Scientist: The target is a toxin from Pseudomonadota, or possibly one domain of it: MLKIHTQALAKQDLKNIWLYSFNNWGEVQADRYFDELNAAFALIAENPELGFACDYIREGYRQFHINRHLVFYRVTATKIHIVRVLHDSMNYTAHL

The starting binder is a nanobody: EVQLVESGGGLVQPGGSLTLSCAASGSIEEVVFEAWYRQAPGKKRELVAGISREGDTLYMDSVKGRFTISRDNAKNSVYLQMNSLRAEDTAVYYCAAVAVKGGSYEGSKFYWGQGTLVTVSS

The predicted pose of the binder on its target:
């Protein structure tokens, strides 16, 4: 399996998701939501072609929908780069 | 530890149907995603369908509209209903469970069943 590299903006996205979930539903639910996001990363690492190709946004980008978020990533010869993790209601083009 | 036991494979004619079952036991509270994979002779194992703890489903394009994944929480079981089967669906089908530990994907673990053979042939 290729290793996952989470880019700086995606790390901030993940932090913000956890804080939002914690503030609205508490630590248990925030942790459960994060478990699902981490499972999505594991699924992508197992099968990098899992996500829908979205070259129309950026050449080589793929997106994978999990719960209420989209994981945007790209695959190189050596790594899978998690570029952003955006809420499914957001304007993705403005944030990519 | 998670144990997965598949059943329901067999020989079926093109256009036919099969239901695969996967019973899970052990530390199933850690499981956040369950899936069916398949491996045809000479090919890489590929994801066919998956279902999250929250009920979100996904399917590979070639099976959309033909296959349905579902979960029965009372039985700790996941099912794959396969309709309109084609010769290219012939493969060993594996049940998989993804457990997440330590708050990161690096702590995740895949658990695999032993596989059940599906043969689609005249």
């Amino acid at each position: 399996m290729l290793k996952i590299h989470t880019q700086a903006l995606a790390k901030q996205d993940l932090k913000n998701i956890w804080l939002y979930s914690f503030n609205n539903w508490g630590e248990v639910q925030a942790d459960r939501y994060f478990d699902e996001l981490n499972a999505a990363f594991a699924l992508i690492a197992e099968n990098p072609e899992l996500g829908f190709a979205c070259d129309y946004i950026r050449e080589g980008y793929r997106q994978f929908h999990i719960n209420r978020h989209l994981v945007f990533y790209r695959v190189t010869a050596t790594k899978i780069h998690i570029v952003r993790v955006l809420h499914d209601s957001m304007n993705y083009t403005a944030h990519l | 530890e998670v144990q997965l036991v598949e059943s329901g494979g067999g020989l079926v004619q093109p256009g036919g149907s099969l239901t695969l079952s996967c019973a899970a036991s052990g530390s199933i509270e850690e499981v956040v995603f369950e899936a069916w994979y398949r491996q045809a002779p000479g090919k890489k194992r590929e994801l066919v369908a998956g279902i999250s703890r929250e009920g979100d489903t996904l399917y590979m394009d070639s099976v959309k509209g033909r296959f349905t994944i579902s979960r029965d929480n009372a039985k700790n079981s996941v099912y794959l209903q396969m309709n309109s089967l084609r010769a290219e669906d012939t493969a060993v089908y594996y049940c998989a469970a993804v457990a997440v530990k330590g708050g990161s994907y690096e702590g995740s673990k895949f658990y695999w069943g032993q596989g059940t053979l599906v043969t689609v042939s005249s």

Where do they meet?

Colleague: Mainly along a target helix, where acidic Asp35, Glu36 and Glu46 flank Asn38 and the nonpolar Ala39, Phe41, Ala42 and Leu43. All three nanobody CDR loops take part, along with some framework. Numbering runs sequentially along each chain, without an antibody scheme. Every structure and change in binding here is predicted, not measured.

Scientist: The opening round is R53S/G103H/Y105P. True or false: it changes binding very little.

Colleague: True, as predicted. Binder Ser53 hydrogen-bonds to target Glu36, and binder His103 to target Asp35, but Pro105 gives up the tyrosine's packing against target Ile4 and Phe41. Gains and losses may cancel. The start remains the parent sequence, the best so far, on which each round builds.

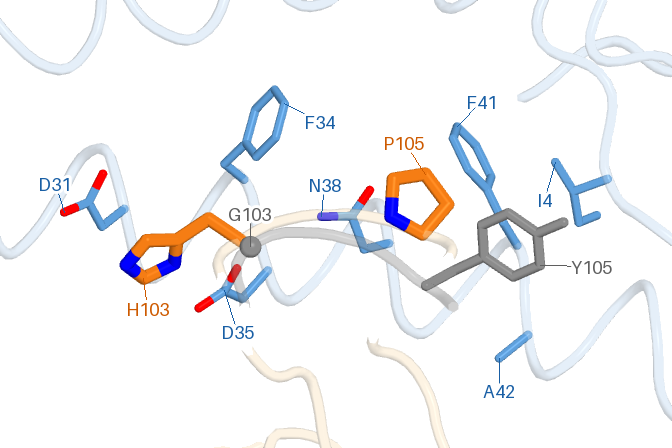
Y105P and G103H near target Ile4, Asp35, Asn38 and Phe41, with old side chains gray, new ones orange and target residues blue. Only one of the repeated predictions is pictured each time, with dashes for its possible hydrogen bonds; the discussion ignores those that don't recur across predictions.

Scientist: Predict the consequence of V98W/V100T/G103M for target engagement.

Colleague: Probably far weaker engagement. Both binder valines rest against target Ala39 in the parent sequence, whereas the variant cannot be placed reliably. Tryptophan may be too bulky there, but no single substitution can be blamed.

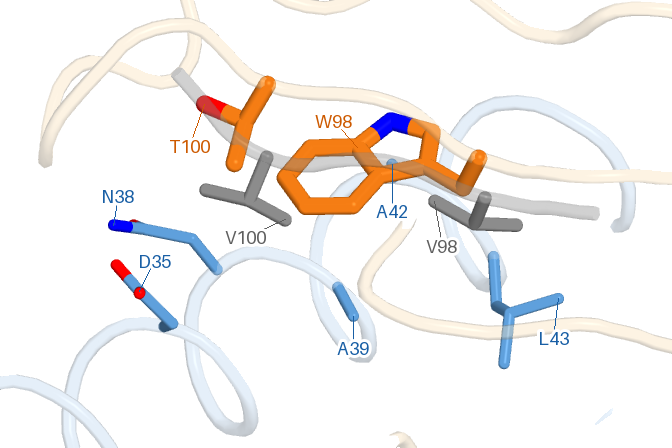
V98W and V100T near target Asn38, Ala39 and Leu43.

Scientist: Hypothetically, would G103H alone make binding worse or better?

Colleague: Better, by prediction, and it joins the parent sequence. Glycine offers only a backbone hydrogen bond to target Asn38. Histidine keeps that, lies against target Asp31 and Asp35, and hydrogen-bonds to Asp35. A ring that can donate a hydrogen bond plausibly suits this acidic patch.

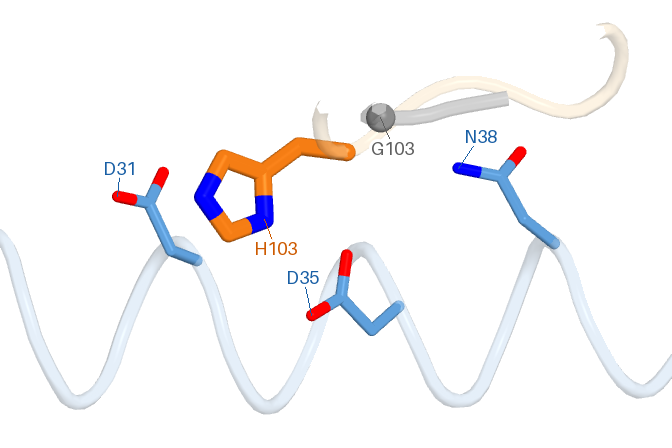
G103H beside target Asp31, Asp35 and Asn38.

Scientist: Should I worry that V32L/Y105H might wreck binding?

Colleague: Binding is predicted to worsen, yes. Binder Leu32 touches target Asp35 and Ala39 just as valine does. Binder His105 still meets target Ile4 and Phe41 but no longer Ala42. The smaller, more polar ring may cover that nonpolar patch less well, though the leucine could contribute.

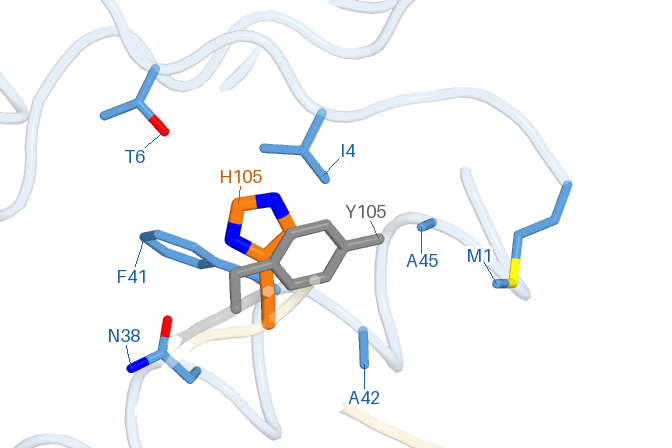
Y105H near target Ile4, Asn38, Phe41 and Ala42.

Scientist: Does the D56S/F110D variant lose affinity?

Colleague: Yes, a great deal of predicted affinity is lost. Ser56 removes a binder charge near target Glu36, which ought to be welcome. But binder Phe110 covers target Ala42, Leu43 and Glu46, and aspartate replaces that packing with a negative charge beside Glu46. That is the likelier cause.

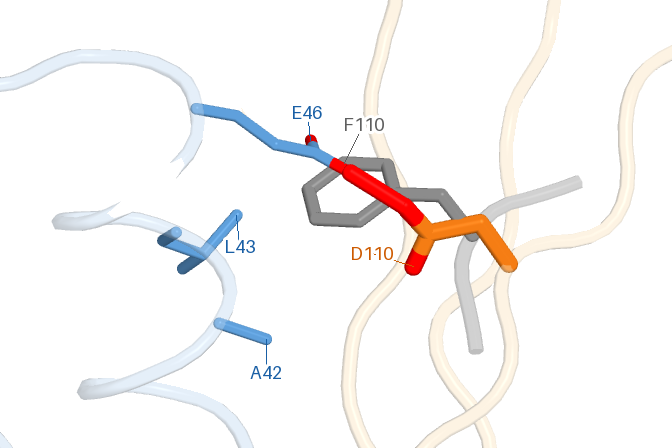
F110D beside target Ala42, Leu43 and Glu46.

Scientist: True or false: compared with the parent sequence, S52G/Y105I changes binding very little.

Colleague: False; modelled binding deteriorates sharply. Binder Gly52 cannot make serine's hydrogen bond to target Glu36. Binder Ile105 keeps target Phe41 but trades Ile4 and Ala42 for Leu14 and Leu37. Either substitution could be responsible, and the new hydrophobic contacts evidently don't compensate.

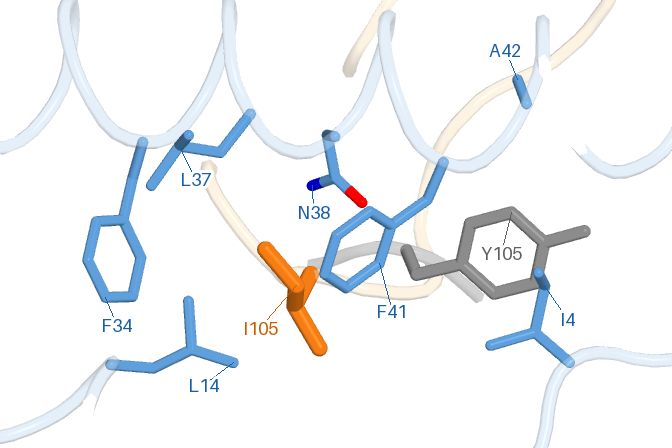
Y105I among target Ile4, Leu14, Leu37 and Phe41.

Scientist: What consequence do you predict for S52G/V100A/S104G?

Colleague: Probably much weaker engagement. Binder position 52 again lets go of target Glu36. Binder Val100 spans target Asp35, Asn38 and Ala39, while alanine reaches only Asp35. Position 104 hardly meets the target either way, so trimming the other two side chains may be what hurts, although glycine could also loosen CDR3.

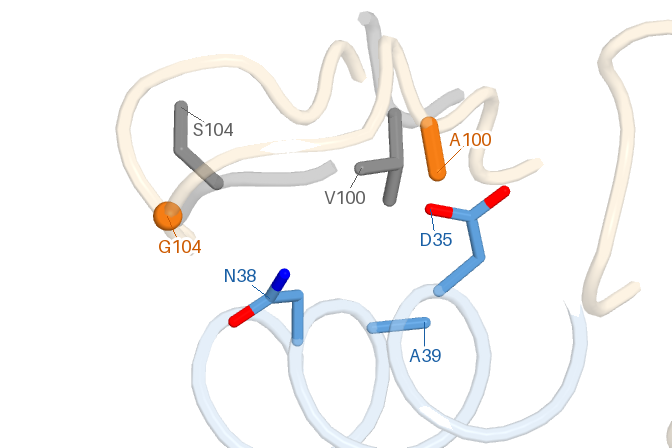
V100A and S104G near target Asp35, Asn38 and Ala39.

Scientist: Would F33I/S52T make this a worse binder or a better one?

Colleague: Better, as computed, and both enter the parent sequence. Binder Ile33 keeps phenylalanine's contact with target Leu43 and adds Ala39. Binder Thr52 presses against target Glu36 where serine hydrogen-bonds to it. These branched side chains may fit the helix more snugly, but their contributions can't be separated.

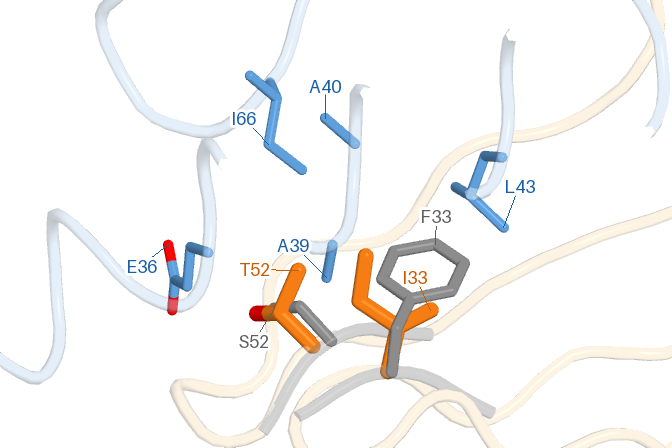
F33I and S52T near target Glu36, Ala39 and Leu43.

Scientist: I'm worried V100Y/Y105T/S108L might wreck binding. Should I be?

Colleague: Yes, binding is predicted to be far worse. No dependable arrangement emerges, so the new contacts are unknown. In the parent sequence, binder Val100 and Tyr105 together cover much of the target helix from Asp35 to Ala42, and enlarging one while shrinking the other may spoil that fit.

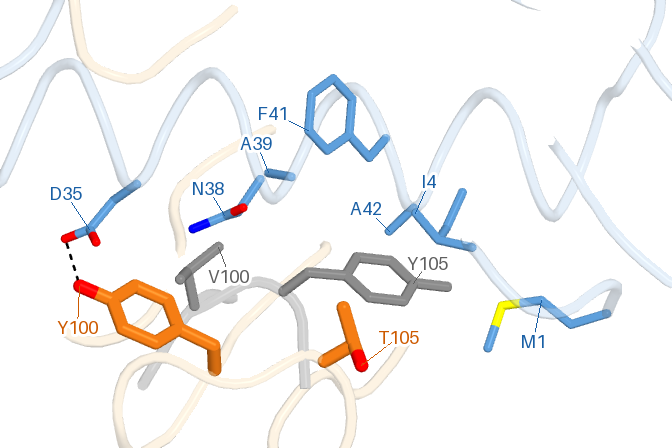
Y105T and V100Y near target Ile4, Asp35, Asn38 and Phe41.

Scientist: Does V100H lose affinity for the target?

Colleague: Yes, computed affinity falls steeply. Histidine keeps target Asp35 and Asn38 but loses valine's contact with Ala39. Binder His103 also comes away from target Asp31 and Asp35, suggesting that a larger residue at 100 displaces its neighbour in the loop.

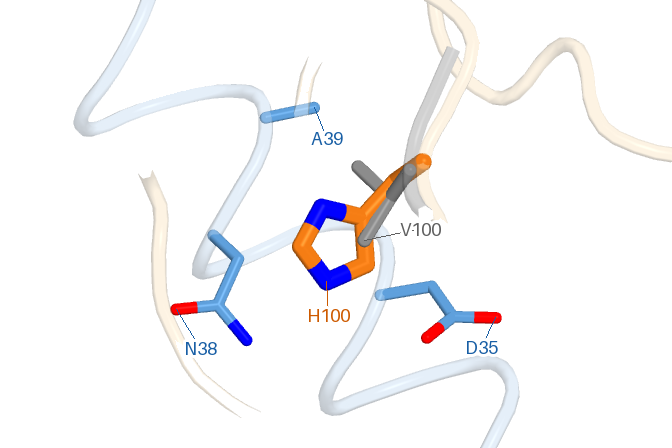
V100H beside target Asp35, Asn38 and Ala39.

Scientist: True or false: S104T/Y105V/F110I makes little difference to binding.

Colleague: False; predicted binding deteriorates greatly. Binder Val105 retains target Ile4 and Phe41 but no longer packs against Asn38 or Ala42. Binder Ile110 keeps target Glu46 and loses Ala42 and Leu43, while position 104 stays marginal. The smaller side chains seem unable to cover what the two aromatic rings do.

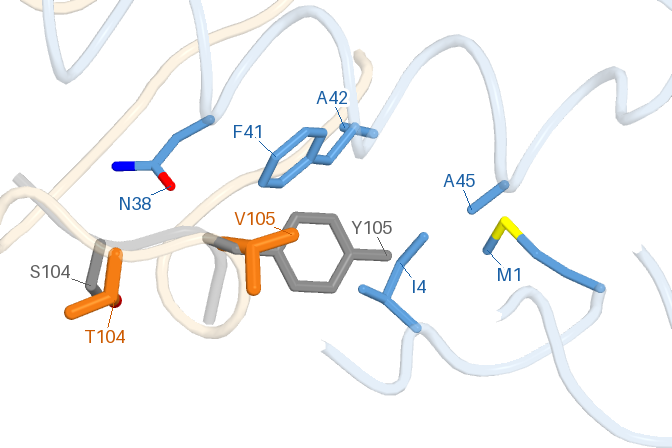
Y105V and S104T near target Ile4, Asn38, Phe41 and Ala42.

Scientist: Predict what V32A/Y105H does to engagement.

Colleague: It probably weakens it. Binder Ala32 falls short of target Ala39, and binder His105 again misses target Ala42. Both rounds with histidine at 105 fare worse, which suggests a preference for tyrosine, although both also alter binder position 32.

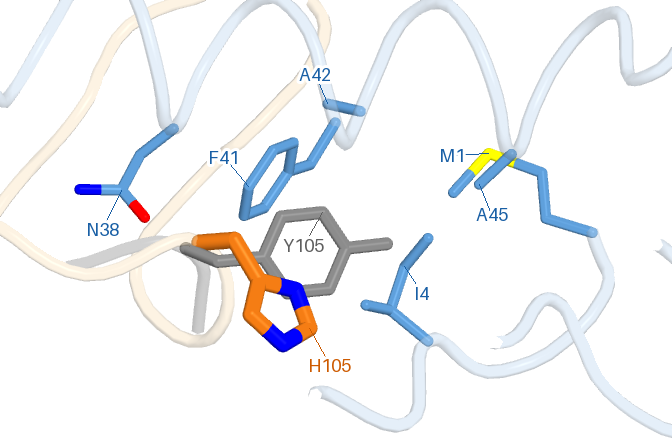
Y105H beside target Ile4, Phe41 and Ala42.

Scientist: Hypothetically, is binding worse or better with S108W?

Colleague: Worse, in the prediction. Binder Ser108 only grazes target Ala42, whereas tryptophan lies against Ile4, Phe41 and Ala42. Binder Tyr105 already occupies that patch, however, and target Asn38 loses both its packing with binder Val100 and its hydrogen bond to the His103 backbone. The extra bulk may shift the loop.

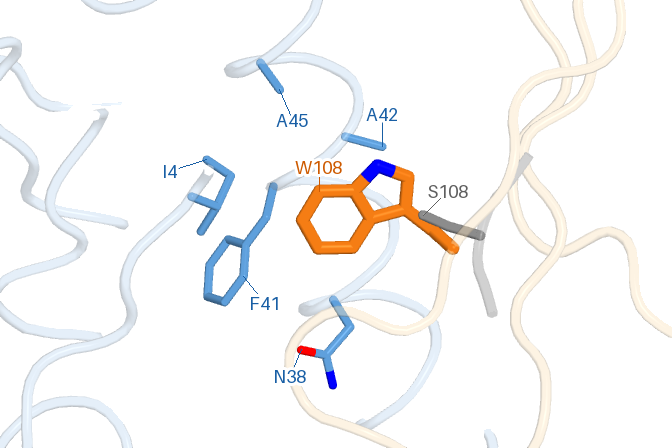
S108W near target Ile4, Phe41 and Ala42.

Scientist: Should I be concerned that V32S/L58F might ruin binding?

Colleague: No, it is expected to enhance it, and both pass into the parent sequence. Binder Leu58 scarcely reaches target Leu43 and Phe64, while phenylalanine settles against both, a plausible hydrophobic gain. Binder Ser32 keeps target Asp35 and Glu36 but drops Ala39, and its hydroxyl may suit those acids. Binder Thr52 also gains contacts with target Ile66 and Asn67. Neither substitution can take sole credit.

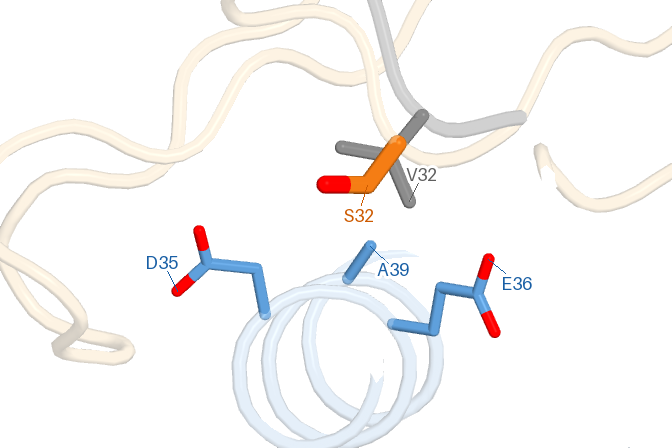
V32S beside target Asp35, Glu36 and Ala39.

Scientist: Does V100Y on its own cost affinity?

Colleague: Yes, the predicted loss is large. Like histidine, tyrosine misses target Ala39, and binder His103 loses its contact with target Asp31 and its hydrogen bond to Asp35. A ring seems to fit poorly where the compact valine sits.

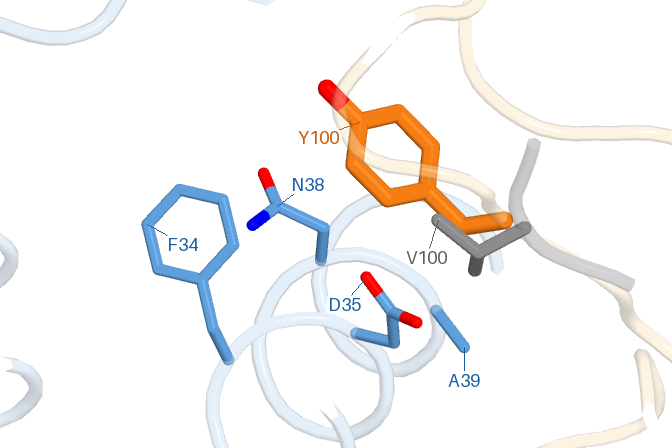
V100Y near target Phe34, Asp35, Asn38 and Ala39.

Scientist: True or false: R53S/E106D changes binding very little.

Colleague: True, by prediction, so the parent sequence stays. Serine removes the binder arginine's positive charge from beside target Arg32 and adds a hydrogen bond to target Glu36. Binder position 106 has no lasting contact either way. The binder's Tyr105 backbone loses its bond to target Asn38, which may offset any gain.

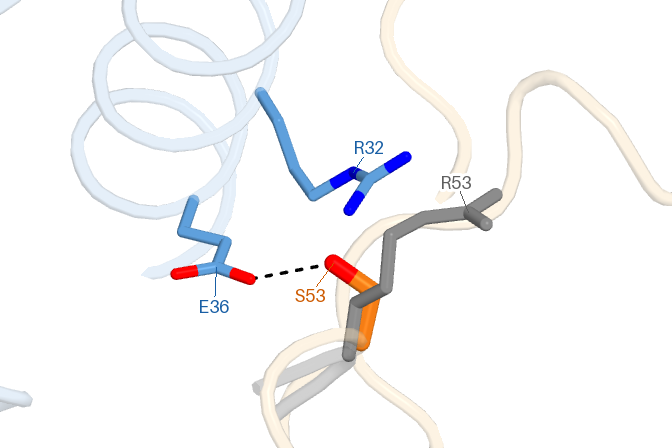
R53S beside target Arg32 and Glu36.

Scientist: What do you predict for target engagement with S104G/F110Y?

Colleague: Probably weaker engagement. Binder Tyr110 gains a hydrogen bond to target Glu46 but loses Ala42. Binder Gly104 remains peripheral, yet neighbouring His103 loses its packing with target Asp31 and its bond to Asp35. Either the added hydroxyl or a more flexible loop could be at fault.

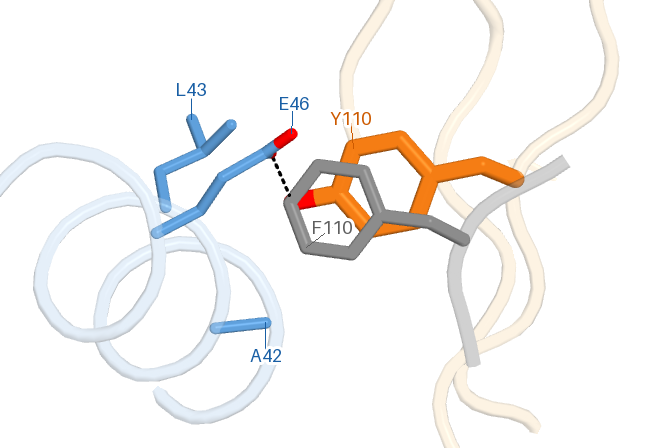
F110Y near target Ala42, Leu43 and Glu46.

Scientist: Would E30S/R53S/E54S make binding worse or better?

Colleague: Better, as modelled, and this becomes the parent sequence. Binder Glu54 holds a negative charge close to target Glu36. With serines at 53 and 54, that repulsion goes and both side chains hydrogen-bond to Glu36, alongside the existing backbone bonds. Binder position 30 makes no stable contact, though shedding its charge may help near an acidic surface. R53S also appears in two neutral rounds, which hints that removing the glutamates matters without proving it.

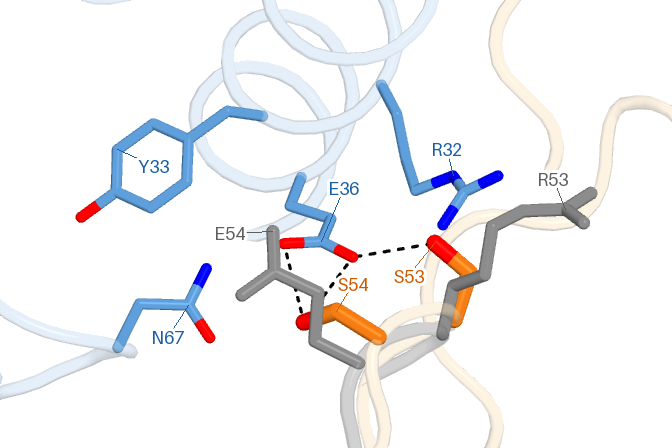
E54S and R53S near target Arg32, Tyr33, Glu36 and Asn67.

Scientist: I'm worried E106D might damage binding. Should I be?

Colleague: No, it seems to leave predicted binding alone, and it isn't kept. Neither acid holds a contact with the target, and the charge is unchanged. Elsewhere, binder Ile33 picks up target Ala40, while the binder's His103 backbone loses its bond to target Asn38.

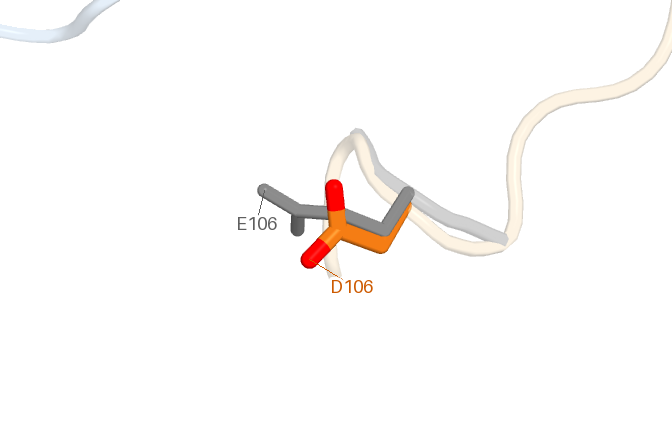
E106D, with no target residue close enough to be drawn.

Scientist: Which design is best overall?

Colleague: The one carrying E30S/V32S/F33I/S52T/R53S/E54S/L58F/G103H: EVQLVESGGGLVQPGGSLTLSCAASGSIESVSIEAWYRQAPGKKRELVAGITSSGDTFYMDSVKGRFTISRDNAKNSVYLQMNSLRAEDTAVYYCAAVAVKGHSYEGSKFYWGQGTLVTVSS

It is predicted to bind far better than the start, and its interface is modelled with confidence.

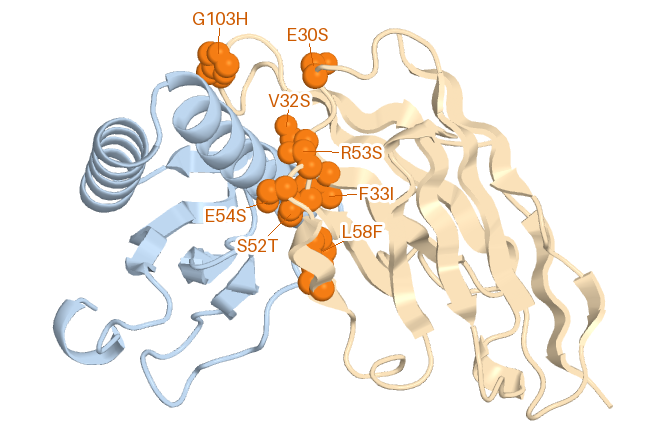
The whole final complex, with the target pale blue, the binder pale orange and side chains that differ from the start as orange spheres.

Scientist: So what does this target want from a binder?

Colleague: Around the target's acidic Asp31, Asp35 and Glu36, the predictions favor polar side chains without negative charge: histidine at binder position 103, threonine at 52, and serines at 32, 53 and 54. Of these, only the histidine's benefit is seen in isolation.

On the nonpolar surface, they favor closely matched shapes. That means valine at 100 and isoleucine at 33 against target Ala39, phenylalanine at 58 against target Leu43 and Phe64, tyrosine at 105 over target Ile4, Phe41 and Ala42, and phenylalanine at 110 across target Ala42, Leu43 and Glu46.

The clearest things to avoid are rings at binder position 100 and tryptophan at 108. Glycine at 52 and replacements for Tyr105 or Phe110 also look unpromising, though they appear only in combinations. An added contact seems worth little if it unsettles the hold CDR3 already has on the helix.